Substitutions in a minibinder against an activator of HSP90 ATPase

The target was the activator of HSP90 ATPase from Actinomycetes, or possibly one domain of it.

Target sequence: MTNPLTLDIPAGVPWIDFTREFDAPVAAVFNAHRDPDLVRQWLGPRGYEMQIERWDFTSGGGYRYTHRHGDDVYGFRGTFHTVRENDLAVQTFEFEGAPDEVAIEFMRFVDLGDGRCRLEGRSVGRTVEGRDMMVESGMEKGMSEGYERLDELVAEAASGASSDSSTTSSAAQG

Starting binder sequence: MKKLYELKIPAKKNGKTVDMKVVGYEDEDGIEYTIKIFLKGNETEEEVEKQVLEKLEKEVEELR

The predicted pose of the binder on its target:
């Protein structure tokens, strides 16, 4: 069974909508966003090494991490406005190479029953041009690669391990 | 052949803004294909899928 990433990029507005279904319970997918030890295993495009400086996945918390590819290091940071267990994460997202271009991201975790769930997200940038620059970076490939690794991660966890964990990250970073 | 992502995005064709469907695929050898088609706006989901798969088949054949 295939669960592709779906994006909708409407003309004339500064946001991107996306959905991704998982063959895993909502709690498992939420936990994979909460726990920095899990986050570093799936978040981002293949071939990048993630280093987490901070991952305080709670309302009023914040985060910073880097992705490294060869000699290139890309930094990302933001704040968590709302973290509601198994339901909602609302956060800011900033690529440090384009300072002050802050997006606000809304991610719902929807229980589909029968051990399945769906992520429903909206990333809202400052401007249509800024939104378009994110799309031009090839964000869909990096997001899809990350979510495929998340599939693998939650499939291993389904063999019965519980884990302690934190954190949502934006699917908009590439 | 595995579908990785799909998206709908405004694009220009012959000076008009229309929707474009973009679908990413990966085969068993890890080769990636990006299929782009322009939408008229009245197609069923089945019709769109058929167009995407036909174009994918052509690109796979051209690589051989």
């Amino acid at each position: 069974m295939t669960n592709p990433l779906t994006l909708d990029i409407p003309a004339g507005v500064p946001w991107i909508d996306f959905t991704r279904e998982f063959d895993a319970p909502v709690a498992a997918v939420f936990n994979a966003h909460r726990d920095p030890d899990l986050v570093r295993q799936w978040l981002g495009p293949r071939g990048y090494e993630m280093q987490i400086e901070r991952w305080d996945f709670t309302s009023g918390g914040g985060y910073r991490y880097t992705h490294r590819h060869g000699d290139d290091v890309y930094g990302f940071r933001g704040t968590f406005h709302t973290v509601r267990e198994n339901d909602l994460a609302v956060q800011t997202f900033e690529f440090e190479g384009a300072p002050d271009e802050v997006a606000i991201e809304f991610m719902r975790f929807v229980d589909l029953g029968d051990g399945r769930c769906r992520l429903e997200g909206r990333s809202v940038g400052r401007t249509v041009e800024g939104r378009d620059m994110m799309v031009e970076s090839g964000m869909e490939k990096g997001m899809s690669e990350g979510y495929e690794r998340l599939d693998e991660l939650v499939a291993e966890a389904a063999s019965g391990a519980s884990s302690d964990s934190s954190t949502t990250s934006s699917a908009a970073q590439g | 052949m595995k579908k990785l992502y799909e998206l709908k995005i405004p694009a220009k064709k012959n000076g008009k803004t229309v929707d474009m469907k973009v679908v990413g695929y990966e085969d068993e050898d890890g080769i990636e294909y990006t299929i782009k088609i322009f939408l008229k706006g009245n197609e069923t989901e089945e019709e769109v899928e058929k167009q995407v798969l036909e174009k994918l088949e052509k690109e796979v054949e051209e690589l051989r």

Every structure and outcome here was computed by prediction, and none was measured in an experiment.

The first step combined K3Y and E6R in the binder's first strand, and as a result predicted affinity fell sharply from that of the starting design. Binder K3 had rested against target P4, while binder E6 lay against target T6 and formed backbone hydrogen bonds with target L5 and L7, pairing strand with strand. The variant could not be placed reliably on the target, and neither substitution could be blamed individually.

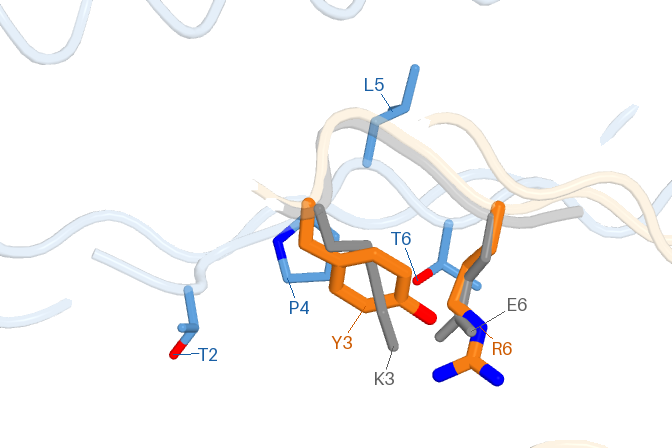
E6R and K3Y near target T2, P4, L5 and T6, with old side chains in gray, new ones in orange and target residues in blue. The close-ups each come from a single predicted structure, whose polar contacts are dashed; the discussion ignores those that don't recur across predictions.

The K3Y and L4N variant showed reduced predicted binding. Binder L4 had hydrogen-bonded through its backbone to target L5 and S144, and the new binding geometry was uncertain. Asparagine favors strands less than leucine does, but K3Y, shared with the previous step, was also a suspect.

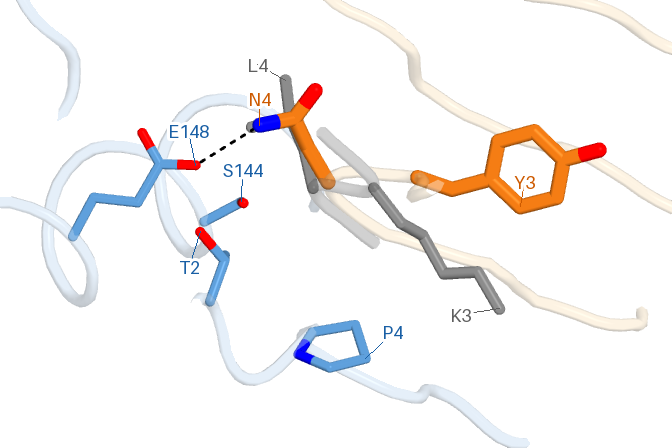
L4N and K3Y with target T2, P4, S144 and E148.

Modeling suggested that, upon Y5F and E32L, the binder lost affinity. Binder Y5 had touched target L5 and E140, and E32, in the binder's third strand, had formed a salt bridge with target K141 while lying near the like-charged E145. With no dependable model of the complex, the loss of the tyrosine hydroxyl and the loss of the salt bridge both remained possible causes.

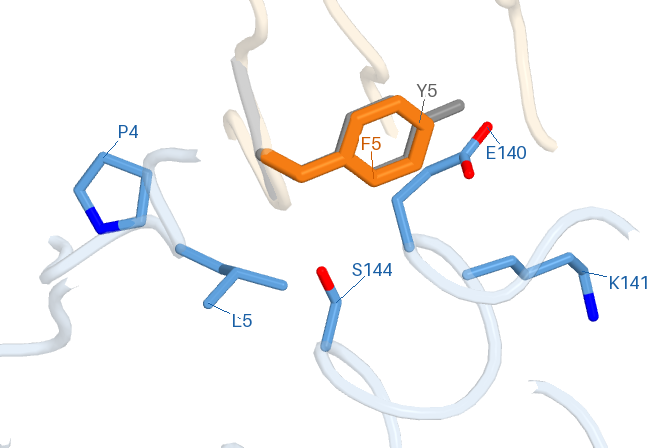
Y5F with target P4, L5, E140, K141 and S144.

As a result of Y5K and V23I, predicted affinity dropped steeply, and no clear binding mode emerged. V23, in the binder's second strand, had made no lasting target contact. Removing the aromatic ring that lay against target L5 and E140 was therefore the likelier cause, although V23I might have disturbed the binder's own fold.

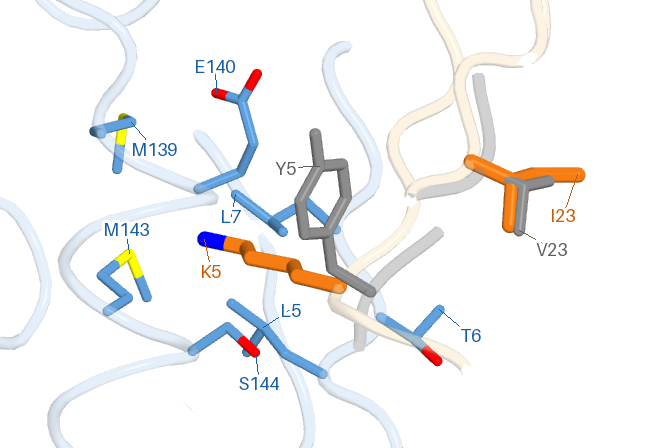
Y5K and V23I laid onto the earlier design's pose, with target L5, T6, L7, M139, E140, M143 and S144.

The V48I variant showed essentially unchanged predicted binding. Neither valine nor isoleucine at this position in the binder's helix made steady contact with the target, so the extra carbon presumably had little to offer. The starting design remained the running best.

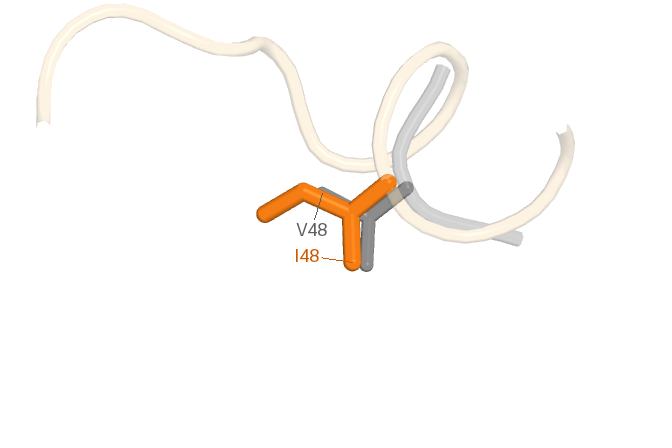
V48I, with no target residue close enough to be drawn.

Modeling suggested that, upon K2E, the binder lost affinity. Binder K2 had formed a salt bridge with E148 on a target helix. The variant's placement was uncertain, but reversing the charge would be expected to turn that attraction into repulsion.

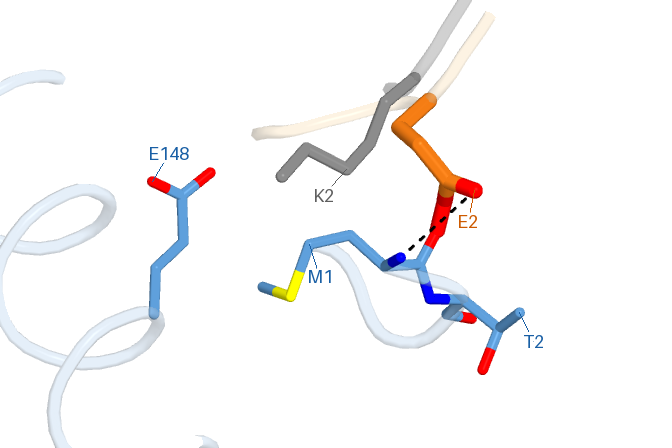
K2E with target M1, T2 and E148.

As a result of Y5D and L7V, predicted affinity decreased greatly, leaving no trustworthy pose. Binder Y5 and L7 had lain against target L5 and L7, respectively, and both had touched target E140. Shortening both side chains probably stripped away packing surface, and the aspartate may also have been repelled by that glutamate.

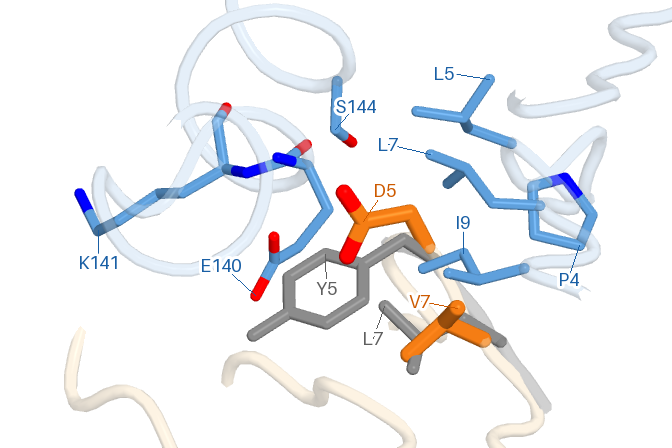
Y5D and L7V laid onto the earlier design's pose, with target P4, L5, L7, I9, E140, K141 and S144.

The P10V variant showed greatly reduced predicted binding. Binder P10 had nestled against target P10 and A11, where the target's strand gives way to a loop. Valine, which branches close to the backbone, may have fitted poorly there, although the complex was too uncertain to show this.

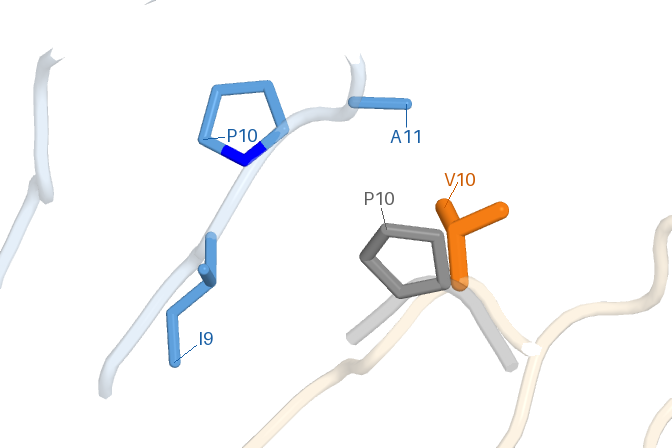
P10V laid onto the earlier design's pose, with target I9, P10 and A11.

Modeling suggested that, upon L4K and P10A, the binder gained affinity. Binder K4 kept the backbone hydrogen bonds to target L5 and S144 and added a salt bridge with target E148, which leucine could not make. Binder A10 still touched target A11 but no longer target P10, so proline itself was evidently dispensable. The salt bridge was a plausible source of the gain, though the substitutions were not tested separately. Both were carried into the new running best.

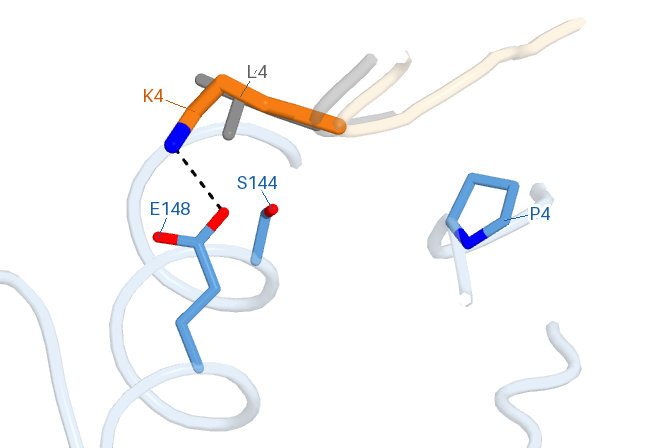
L4K with target P4, S144 and E148.

As a result of Y5K and E32F, predicted affinity fell far below that of the running best. Binder Y5 had been touching target L5, E140 and S144, and binder E32 had been paired with target K141. The variant lacked both the tyrosine ring and the acidic partner for that lysine, and it could not be positioned with confidence.

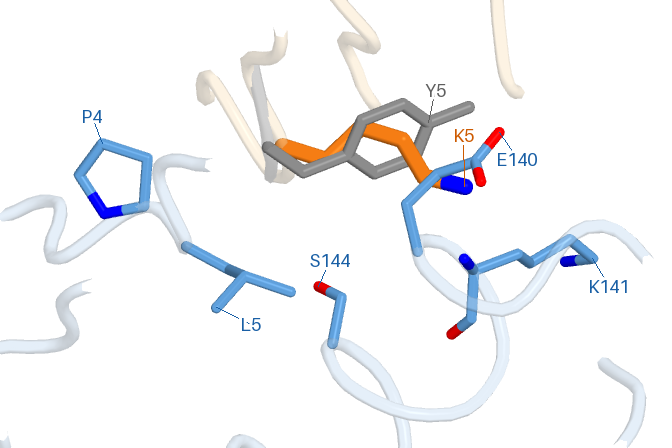
Y5K laid onto the earlier design's pose, with target P4, L5, E140, K141 and S144.

The E6Q variant showed improved predicted binding. Binder Q6 preserved the backbone pairing with target L5 and L7 and the packing against target T6, and it added a hydrogen bond to T6. Glutamine is about the size of glutamate, but its neutral amide can donate hydrogen bonds as well as accept them, which probably suited the threonine. E6Q joined the running best.

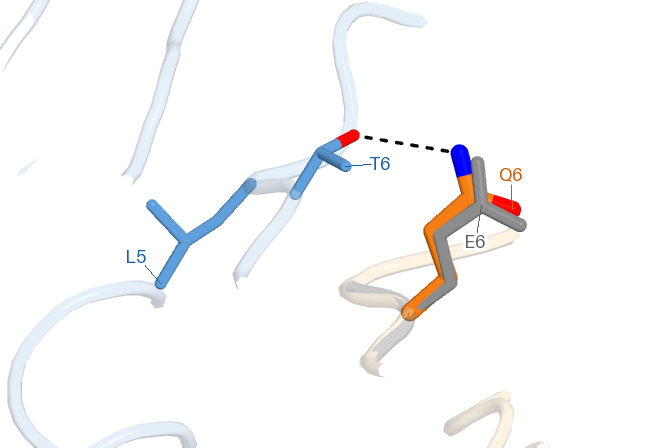
E6Q with target L5 and T6.

Modeling suggested that, upon I9N, the binder lost affinity. Both the old and new side chains touched target I9, and binder Y5 even picked up a contact with target K141, so the contacts did not explain the loss. Asparagine's short, polar side chain may simply have offered too little nonpolar surface to the target's isoleucine.

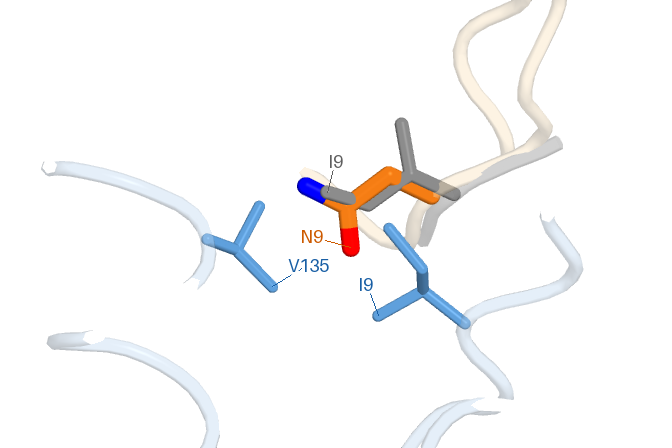
I9N with target I9 and V135.

As a result of L7M and I9K, predicted affinity increased. Binder M7 lay against target L7 and E140, as leucine had, and binder K9 still touched target I9, leaving no new contact to account for the gain. Flexible methionine may have settled in more comfortably, and lysine, unlike asparagine, has a long hydrocarbon stem to lay against a nonpolar neighbor. The pair entered the running best, with their separate contributions unknown.

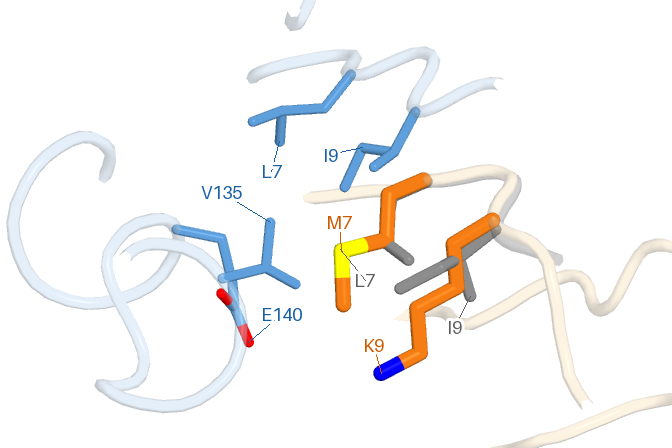
L7M and I9K with target L7, I9, V135 and E140.

The K2E and A10L variant showed reduced predicted binding. Binder K2 had touched target T2 and formed a salt bridge with target E148, whereas E2 lost both interactions and put a negative charge near E148. Binder L10 touched target A11, as alanine had. Since K2E had already been unfavorable alone, the charge reversal was the likely cause, and the effect of leucine stayed unresolved.

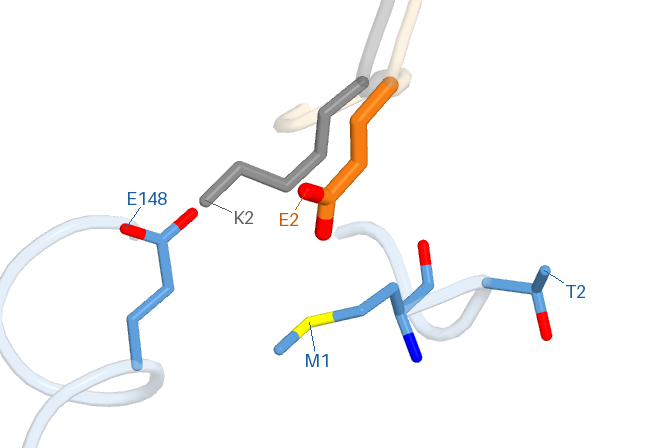
K2E with target M1, T2 and E148.

Modeling suggested that, upon Q6E and M7L, which restored two starting residues, the binder lost affinity. Binder E6 kept the backbone pairing but gave up the hydrogen bond to target T6. Binder L7 retained the contacts with target L7 and E140 and also reached target I9. The loss agreed with the earlier benefit of E6Q alone, so it did not establish whether methionine was better than leucine.

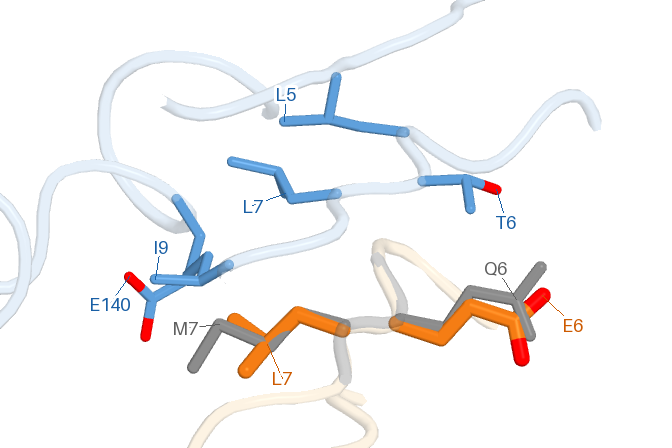
Q6E and M7L with target L5, T6, L7, I9 and E140.

As a result of M7R, predicted affinity decreased sharply. Arginine kept methionine's contacts with target L7 and E140, and it added packing against target I9, a salt bridge with E140 and a hydrogen bond to the backbone of target V135. Binder K9 also gained a salt bridge with target D132 and a contact with V135. These additions did not explain the outcome. One possibility was that drawing a bulky charged group out of water, beside the target's leucine and isoleucine, cost more than the new bonds returned.

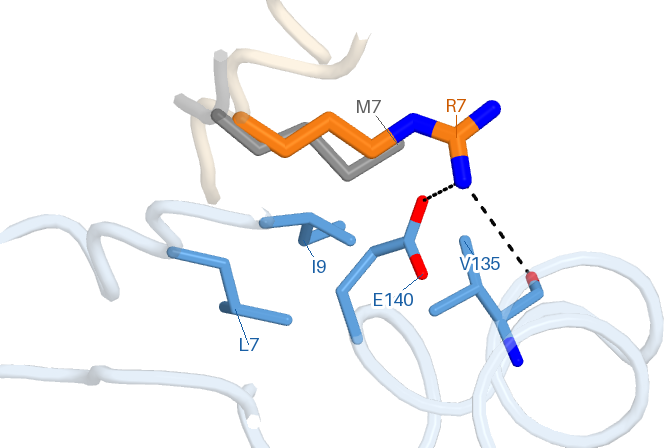
M7R with target L7, I9, V135 and E140.

The Y5K and E32F variant, now built on the running best that included Q6, M7 and K9, showed greatly reduced predicted binding. Binder Y5 had rested on target L5 and E140, binder E32 had paired with target K141, and once more no reliable complex emerged without them. The gains elsewhere along the strand apparently could not compensate.

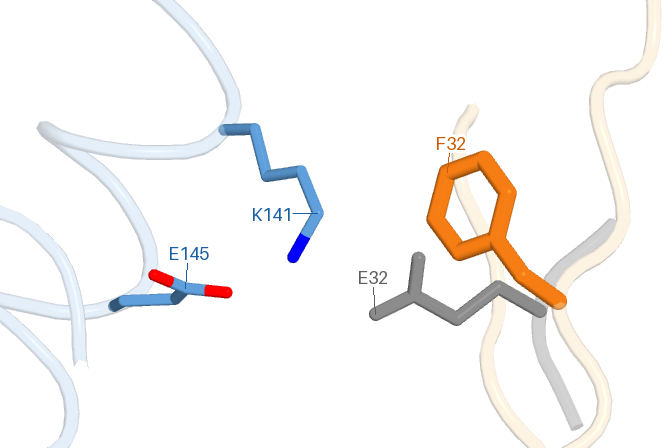
E32F laid onto the earlier design's pose, with target K141 and E145.

Modeling suggested that, upon K13H and V48I, the binder retained about the same affinity. Neither position, one in the binder's first strand and the other in its helix, engaged the target consistently before or after. The substitutions were not carried forward.

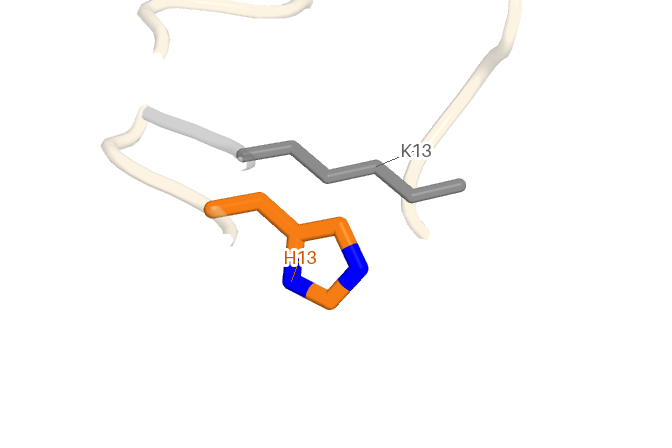
K13H, with no target residue close enough to be drawn.

As a result of Y5H and E32D, predicted affinity decreased. Binder H5 kept tyrosine's contacts with target L5 and E140, albeit with a smaller ring, and binder M7 gained a contact with target I9. Binder D32 no longer sat near target E145, but it only grazed target K141, and the salt bridge was gone. Aspartate's shorter reach was a plausible cause, though histidine may have contributed.

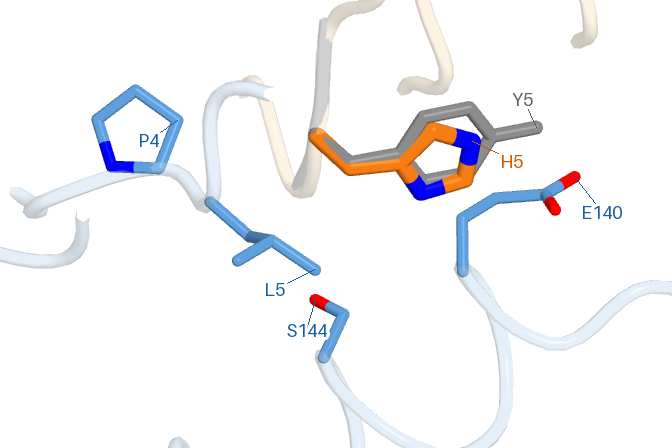
Y5H with target P4, L5, E140 and S144.

The best design overall carried L4K, E6Q, L7M, I9K and P10A. Its predicted binding was far better than that of the starting design, and its interface was modeled with confidence.

Final binder sequence: MKKKYQMKKAAKKNGKTVDMKVVGYEDEDGIEYTIKIFLKGNETEEEVEKQVLEKLEKEVEELR

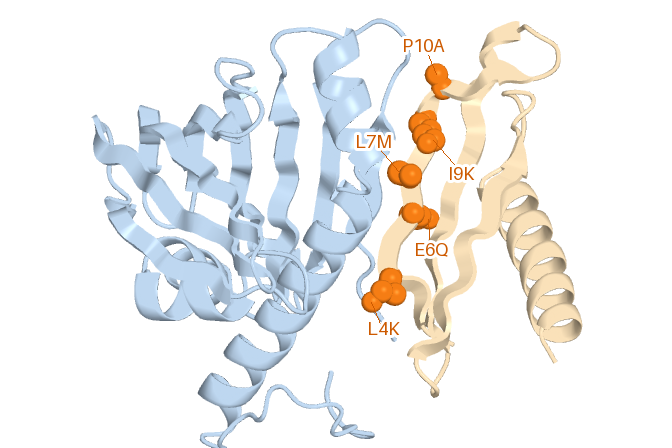
The whole final complex, with the target in pale blue, the binder in pale orange and side chains that differ from the start as orange spheres.

For this target, the predictions favored a binder strand whose backbone at positions 4, 6 and 8 paired with target L5, L7 and I9. They favored lysines at binder positions 2 and 4, within reach of target E148, and glutamine at position 6 to hydrogen-bond with target T6. Position 7 did best with an uncharged side chain such as methionine against target L7 and E140, and position 9 accepted isoleucine or lysine, both with nonpolar surface to offer target I9. Alanine sufficed at position 10, beside target A11. Binder K3 on target P4, Y5 on target L5 and E140, and E32 opposite target K141 appeared worth keeping, although none was ever replaced alone.

The predictions argued against glutamate at binder position 2, arginine at 7, asparagine at 9 and valine at 10, and they gave no reward for the substitutions at 13 and 48, away from the interface. They favored side chains suited in size and charge to their target neighbors, and extra contacts alone did not ensure tighter modeled binding.